# Designing a nanobody against a thioredoxin-dependent peroxiredoxin

Target, a thioredoxin-dependent peroxiredoxin from Alphaproteobacteria: MMNEISLNDRLPSFSLEATILNTCSDKDMLGHWVVLFIYPKDNTTGCTRETKEFNERYSEFKSLGVKVFGLSKDTLASHISFSRKLDLHFSLISDPQTQLIRKLNAWKEKSMYGKKYMGAERSTFLIDKNLIVKNIWRKVKVGGHVDQIFDKCKELIL

Starting nanobody, numbered sequentially along the chain: QVQLVESGGGLVQAGGSLRLSCAASGYTYSDFIMGWFRQAPGKEREGVAAMYMGDGSTLYADSVKGRFTISRDKGKNTVYLQMDSLKPEDTATYYCAADDGYGDESDFEHWGQGTQVTVSS

Predicted structure:
Amino acid sequence: MMNEISLNDRLPSFSLEATILNTCSDKDMLGHWVVLFIYPKDNTTGCTRETKEFNERYSEFKSLGVKVFGLSKDTLASHISFSRKLDLHFSLISDPQTQLIRKLNAWKEKSMYGKKYMGAERSTFLIDKNLIVKNIWRKVKVGGHVDQIFDKCKELIL
Amino acid sequence: QVQLVESGGGLVQAGGSLRLSCAASGYTYSDFIMGWFRQAPGKEREGVAAMYMGDGSTLYADSVKGRFTISRDKGKNTVYLQMDSLKPEDTATYYCAADDGYGDESDFEHWGQGTQVTVSS
Repeated sequence: MMNEISLNDRLPSFSLEATILNTCSDKDMLGHWVVLFIYPKDNTTGCTRETKEFNERYSEFKSLGVKVFGLSKDTLASHISFSRKLDLHFSLISDPQTQLIRKLNAWKEKSMYGKKYMGAERSTFLIDKNLIVKNIWRKVKVGGHVDQIFDKCKELIL
Repeated sequence: QVQLVESGGGLVQAGGSLRLSCAASGYTYSDFIMGWFRQAPGKEREGVAAMYMGDGSTLYADSVKGRFTISRDKGKNTVYLQMDSLKPEDTATYYCAADDGYGDESDFEHWGQGTQVTVSS
């Protein structure tokens, strides 16, 4: 059984398709504070709300020197459509094979009405300029979350 | 802000039928899950039936398969639970719930007030 990624671990290497950047890798994050939020699926109510809230505060994150990235198993085509609909100023990373989602221990067994299935657990990672994980939020509820992330960024960066 | 209102509960004899309804308001997107949970006195709340509102696909607990049917009015955020061949063990408070549909059933975000269903022997 592999150990779960924890505080002060290095962000795993990856190379995946993404909006805006076309290809996103851990090299695009090196040298920057990063918020990486994992969400289950494009165009759902909760995922749309979370993504819009990050976008609405994006200029404030940018002023702290923080880059924001979204991550889900949706295709790049889905992400492009979702990004265009919401006029997103940050990249959405496409992980259809759950490569990065699994490395971040966010690919979880879920239960709905006695039916078990695998899906992405809503999570957020705060990563420093050296690709070191400084905070992890798991089982995220959307209400108030983006404000919580921004406050933590201020605490650690300022 | 999402609000859910249940109706249709009541007292019914074993073997009978009852239809619950739940009207949702406050949704701006179509891809969410609506469903029914129930809780009998002294027992944990359990999922009964649900529908993904994006494509109409359904889920049922094994204890109600073949007896209960979830349906909806297209163009409205209203779901129905048709309960047939009711048994005394179906007696519970039935709650409508809604969520973004991709979490665990224990994590549903929005809940109605509940409606009582009592099945007499």

Every structure and binding effect described here is a computer prediction, with nothing measured in the lab.

## 1. What does G103->D do in the binder's CDR3?

Prediction: G103->D decreases affinity. In the starting design, our first incumbent, the backbone of G103 hydrogen bonds to the target's Y117. The mutant cannot be placed reliably on the target, so its contacts are unknown. Glycine may allow a loop shape that suits aspartate less well.

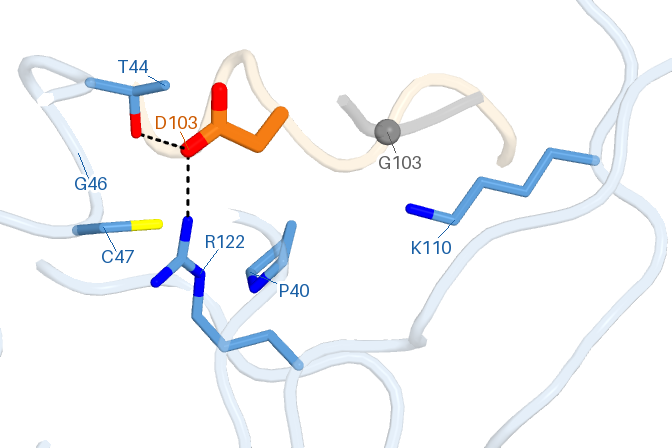
G103->D near target residues P40, T44, K110 and R122, with the old side chain gray, the new one orange and the target's residues blue. The close-ups each come from a single predicted structure, whose polar contacts are dashed; the description keeps to bonds found in a majority of the models.

## 2. How do Y29->W, Y102->S and D107->E fare together?

Prediction: Affinity decreases with this trio. In CDR1, Y29 rests against the target's T45 and T48. In CDR3, Y102 lies across target residues P40, K41 and T44, while the backbone of D107 bonds to the target's K141. The variant has no dependable binding geometry, and the loss cannot be assigned to one mutation.

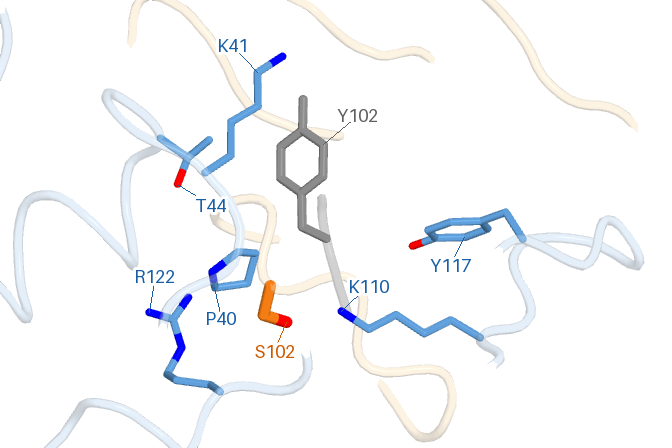
Y102->S overlaid on the earlier pose, with target residues P40, K41, T44 and K110.

## 3. What about F32->H with F108->Y?

Prediction: The pair lowers affinity. F32 in CDR1 only grazes the target's T45, and F108 in CDR3 sits against the target's M112. Both replacements add polarity, which could be costly beside a greasy methionine, but the modelled complex is too uncertain to check.

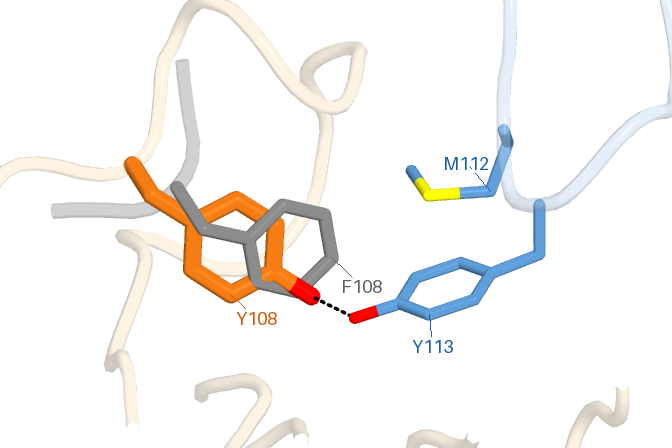
F108->Y beside target residues M112 and Y113.

## 4. What happens with D100->Q in CDR3?

Prediction: Affinity goes down. D100 touches the target's G46 and forms a salt bridge with its R122. Glutamine is longer and neutral, so it cannot keep that charge pairing. Either difference might matter, and no clear pose emerges to tell them apart.

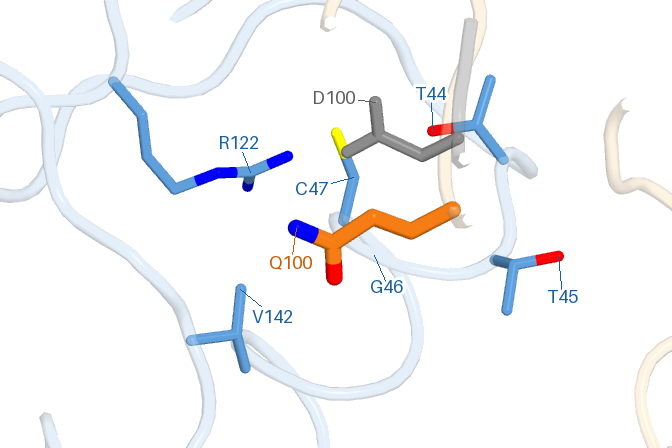
D100->Q among target residues T44, T45, G46 and R122.

## 5. How does the interface respond to G35->T?

Prediction: With G35->T, affinity decreases. G35, at the end of CDR1, makes glancing contact with the target's Y113, a loop residue that nestles against the binder's F37, A50 and L59. A branched side chain could crowd this spot, though the mutant's placement is unresolved.

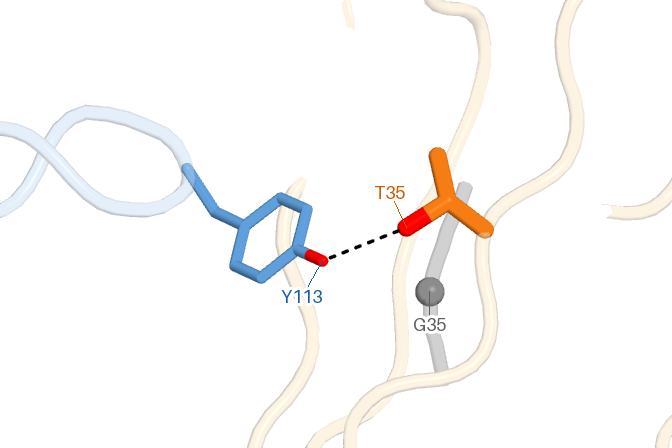
G35->T next to the target's Y113.

## 6. What follows from Y52->G in CDR2?

Prediction: A decrease in affinity. Y52 only brushes the target's M112, so its direct contact explains little, and the variant gives no trustworthy pose. Trading a large ring for flexible glycine may loosen the binder's own loop.

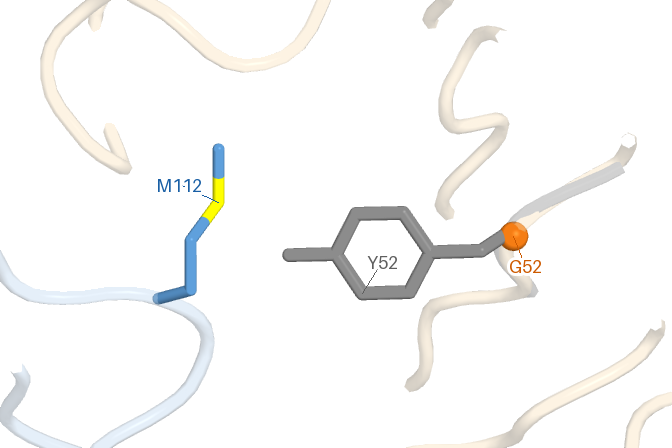
Y52->G overlaid on the earlier pose, beside the target's M112.

## 7. What do Y102->W and G103->K do side by side?

Prediction: Together they decrease affinity. The backbones of these CDR3 residues bond to the target's K110 and Y117, respectively. The mutations add bulk and put a positive charge near target lysines. Either could interfere, but the model does not settle on a complex. The starting design is still the incumbent.

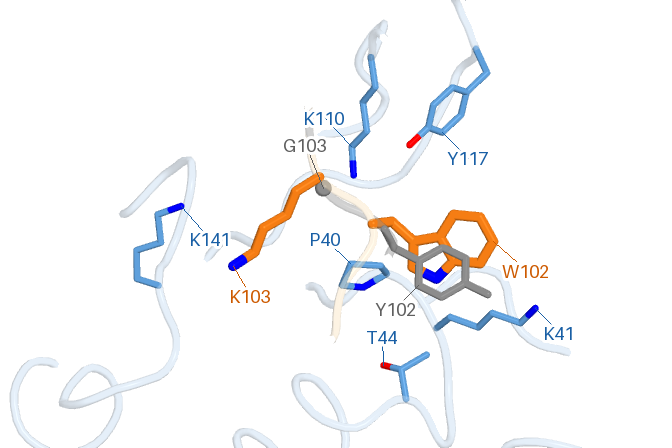
Y102->W and G103->K near target residues P40, K41, K110 and Y117.

## 8. What is the effect of S30->G, D31->E and E105->D?

Prediction: Affinity increases, and this variant becomes the incumbent. In CDR1, S30 had no lasting contact, whereas G30 skims the target's N43, T44, T45 and T48. D31 leaned on the target's T44, and E31 instead makes backbone-to-backbone hydrogen bonds with N43 and T45. Nearby, the binder's Y29 trades contact with the target's T45 for K52.

In CDR3, the shorter D105 keeps the hydrogen bonds to the backbone of the target's S111 and Y113, and now lies against Y113 as well as M112. A closer backbone fit in CDR1 is a plausible source of the gain, but the three mutations are not tested separately.

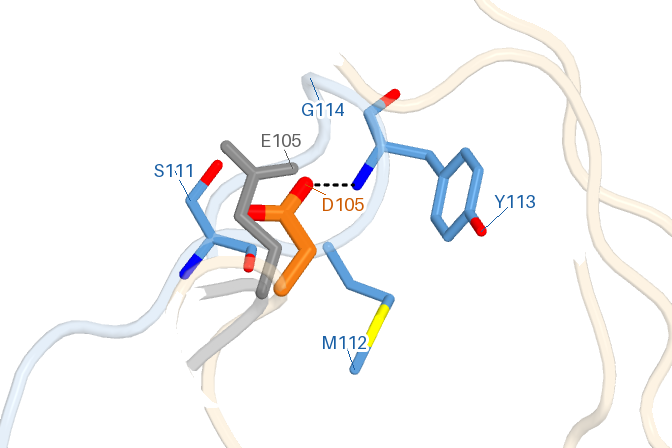
E105->D beside target residues S111, M112, Y113 and G114.

## 9. Where do Y29->M and E31->L lead?

Prediction: To a large decrease in affinity. In the incumbent, Y29 contacts T48 and K52 on a target helix, and the backbone of E31 pairs with the target's N43 and T45. No convincing pose is found for the mutant. Two purely hydrophobic side chains may be a poor match for this polar patch.

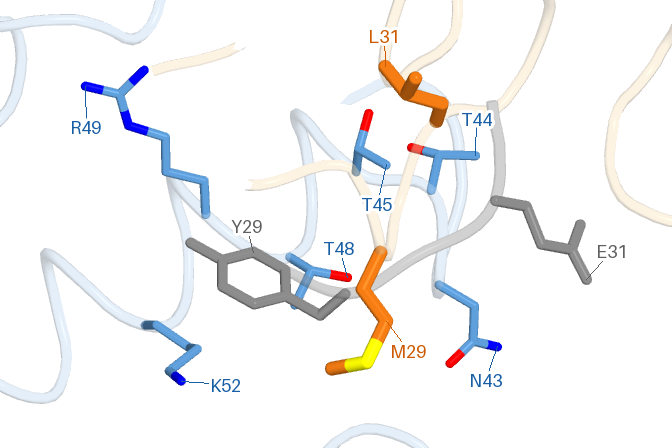
Y29->M and E31->L overlaid on the earlier pose, near target residues N43, T45, T48 and K52.

## 10. How does CDR3 take D100->Y, Y102->H and D107->S?

Prediction: Affinity falls. Y100 touches the target's T45 and pairs its backbone with G46, but gives up aspartate's side-chain bonds to both residues and the salt bridge to R122. H102 keeps the backbone bond to the target's K110 while losing K41, T44 and Y117. S107 lets go of the target's K141. New bonds from the CDR1 backbone to the target's T45 apparently do not make up for these losses.

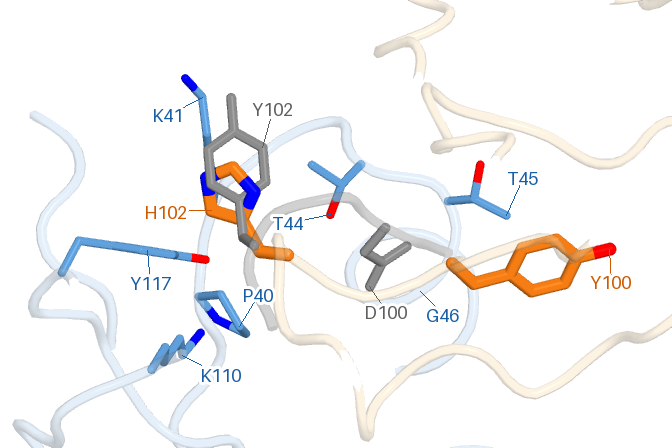
Y102->H and D100->Y with target residues K41, T44, T45, G46 and K110.

## 11. What comes of pairing Y29->Q with D55->S?

Prediction: An increase in affinity, making this the new incumbent. Q29 keeps the contact with the target's T48, and its flexible amide suits a polar helix surface better, perhaps, than a ring. Position 55 in CDR2 has no persistent target contact before or after. Elsewhere, the binder's D105 gains hydrogen bonds to the target's S111 and G114, and D107 forms a salt bridge with the target's K141. The gain could be indirect, and neither mutation can take sole credit.

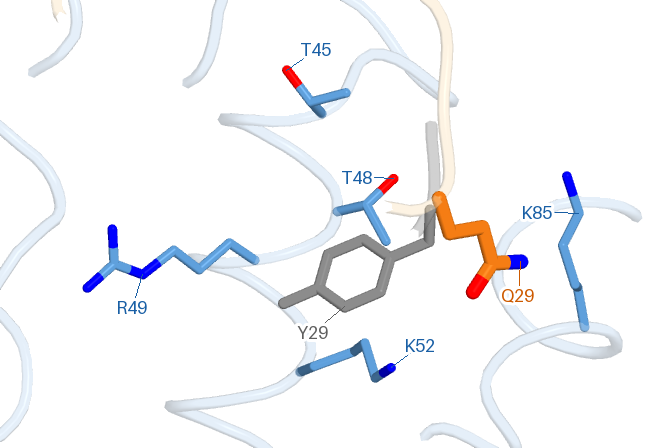
Y29->Q near target residues T45, T48, R49 and K52.

## 12. What does Y102->N do on its own?

Prediction: Y102->N increases affinity and joins the incumbent. The tyrosine lay across the target's P40, K41 and T44, with backbone bonds to K110 and Y117. Asparagine keeps only the K110 bond and adds a hydrogen bond to the target's R122.

Its neighbour D100 loses the salt bridge to that arginine and instead pairs its backbone with the target's T45 and G46, at the start of a helix. The small amide seems to let CDR3 settle differently, in a way that outweighs the lost ring contacts.

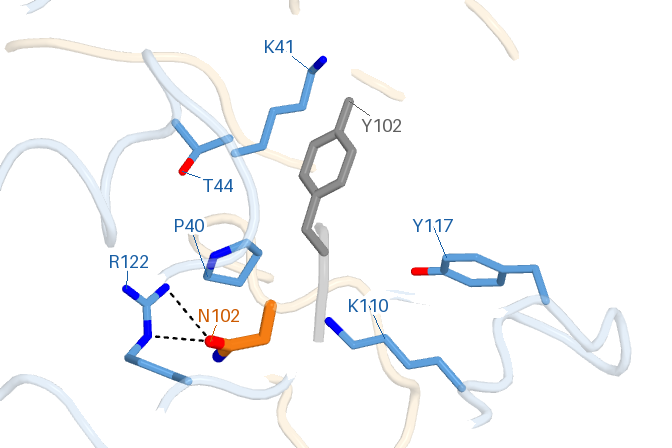
Y102->N among target residues P40, K41, T44, K110 and R122.

## 13. What changes with D105->W?

Prediction: Affinity decreases sharply. D105 fits along the target's S111, M112 and Y113, pairing backbones with S111 and using its carboxylate to bond to the backbone of Y113. Tryptophan cannot accept that bond and needs far more room, which may be why the mutant has no well-defined pose.

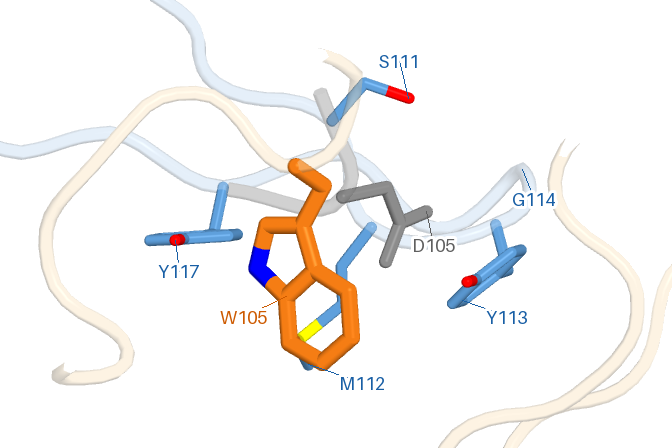
D105->W beside target residues S111, M112, Y113 and G114.

## 14. How do Q29->Y, I33->L and N102->Y play out?

Prediction: Affinity drops by a wide margin. In the incumbent, Q29 touches the target's T48 and hydrogen bonds to K52, whereas Y29 only grazes T45 and K52. L33 meets the target's M112 just as isoleucine did. Y102 regains the target's K41, T44 and Y117 but loses R122, and the binder's D100 loses its backbone pairing with the target's T45 and G46. This largely reverses step 12, which probably accounts for part of the decrease.

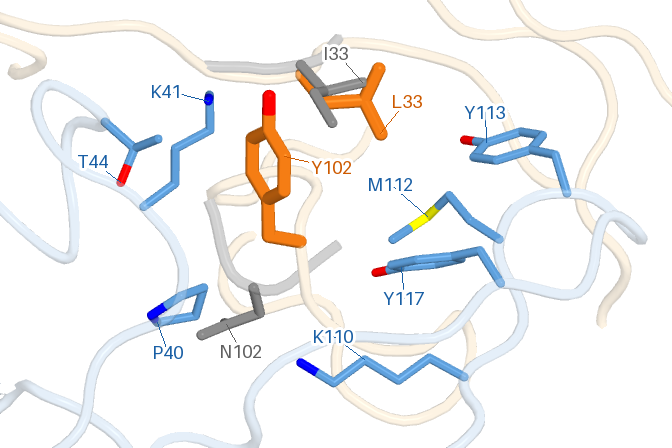
N102->Y and I33->L with target residues K41, T44, K110, M112 and Y117.

## 15. What about E31->D together with G103->D?

Prediction: A steep decrease in affinity. Back at aspartate, position 31 loses its backbone bonds to the target's N43 and T45 and retains only a faint touch on T45. D103 preserves the backbone bond to the target's Y117. The visible loss is in CDR1, but G103->D alone was unfavorable in step 1, so both may contribute.

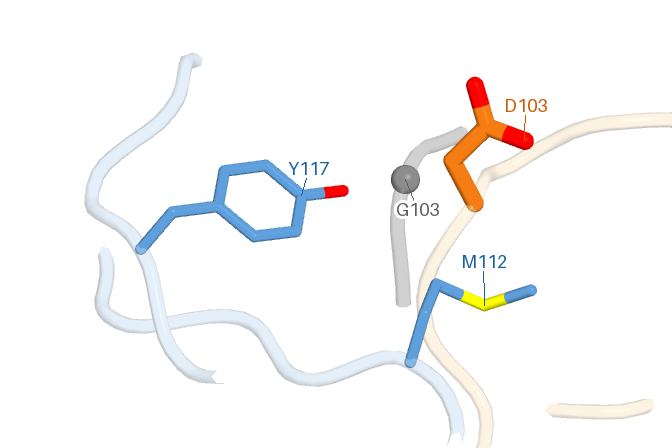
G103->D near target residues M112 and Y117.

## 16. How does D100->Q fare in the current incumbent?

Prediction: Affinity decreases here too. Q100 keeps the backbone bonds to the target's T44, T45 and G46, but loses the side-chain hydrogen bond to T45. Since the salt bridge to the target's R122 is already gone, aspartate seems to offer more than that pairing. A short, negative side chain generally suits the start of a helix.

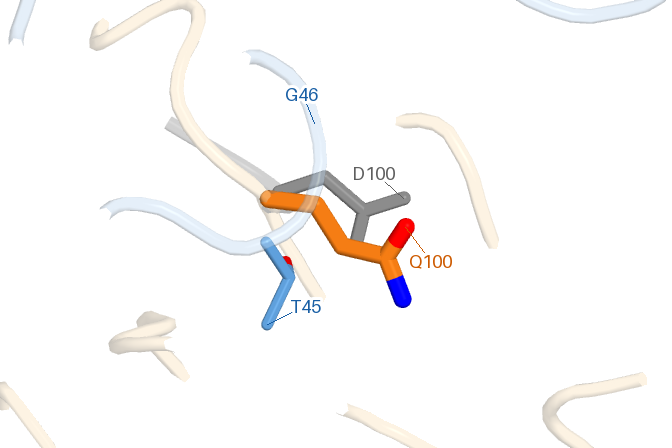
D100->Q beside target residues T45 and G46.

## 17. What do F32->S and D100->T do in combination?

Prediction: They decrease affinity substantially. F32 rests on the target's T45 in the incumbent, and serine makes no stable contact in its place. T100 holds on to the backbone pairing with the target's G46 but loses T44 and T45. Both mutations withdraw support from the same target threonine, a likely reason for the size of the drop.

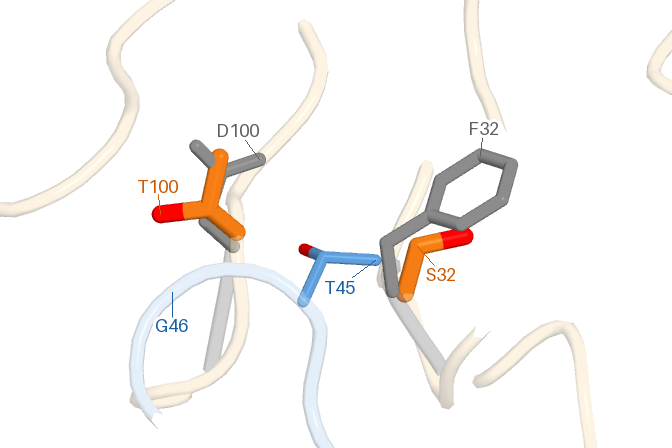
D100->T and F32->S near target residues T45 and G46.

## 18. What is the result of G30->L in CDR1?

Prediction: Affinity decreases greatly. Leucine makes firmer contact with the target's T45 and T48 than glycine did, but the neighbouring Q29 loses both its contact with T48 and its hydrogen bond to the target's K52. The added bulk appears to shift the loop, at a cost the new contacts do not repay.

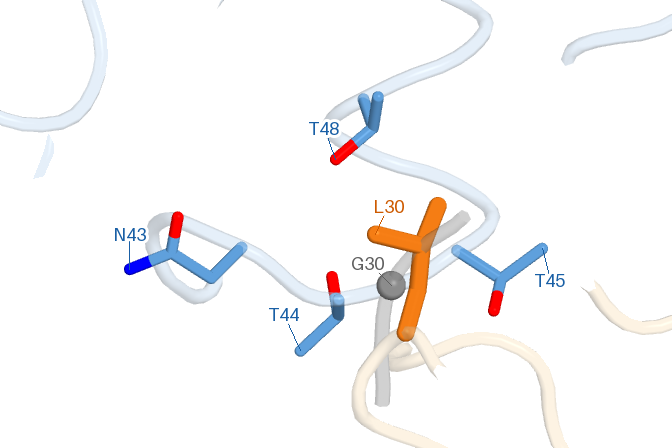
G30->L among target residues N43, T44, T45 and T48.

## The final design and what the target wants

The best design is the incumbent from step 12: QVQLVESGGGLVQAGGSLRLSCAASGYTQGEFIMGWFRQAPGKEREGVAAMYMGSGSTLYADSVKGRFTISRDKGKNTVYLQMDSLKPEDTATYYCAADDGNGDDSDFEHWGQGTQVTVSS

It carries Y29->Q, S30->G, D31->E, D55->S, Y102->N and E105->D. Its predicted affinity is far higher than that of the starting design, and the modelled interface is moderately confident.

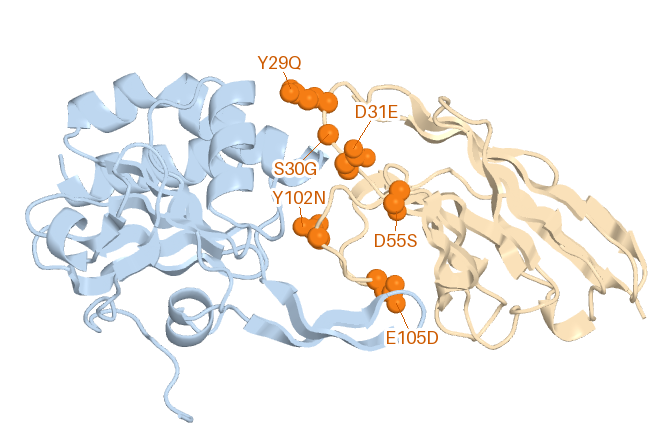
The whole final complex, with the target pale blue, the binder pale orange and the side chains that differ from the start as orange spheres.

The predictions favor a binder that holds two patches. The first runs from the target's N43 to K52, is centred on T45, and rewards close backbone hydrogen bonding. On the binder, D100 supplies a short acidic side chain, E31 pairs backbones with the target, and F32 lays a ring against T45. Glycine at 30 leaves room for glutamine at 29 to reach the target's K52. At binder position 102, a small amide that bonds to the target's R122 is preferred to tyrosine.

The second patch spans the target's K110 to Y117. Its M112 and Y113 are met by the binder's hydrophobic I33, F37, A50, L59 and F108, while D105 bonds to the target's backbone and G103 to Y117. The predictions favor keeping that nonpolar surface, with a compact acid at 105.

They disfavor adding side chains to the binder's glycines at 30, 35 and 103, replacing D100, putting tryptophan at 105 or stripping the ring from Y52. Hydrophobic replacements at 29 and 31 also fare badly, though they were tried only together. Overall, the modelled gains on this target come mostly with smaller residues and well-placed hydrogen bonds.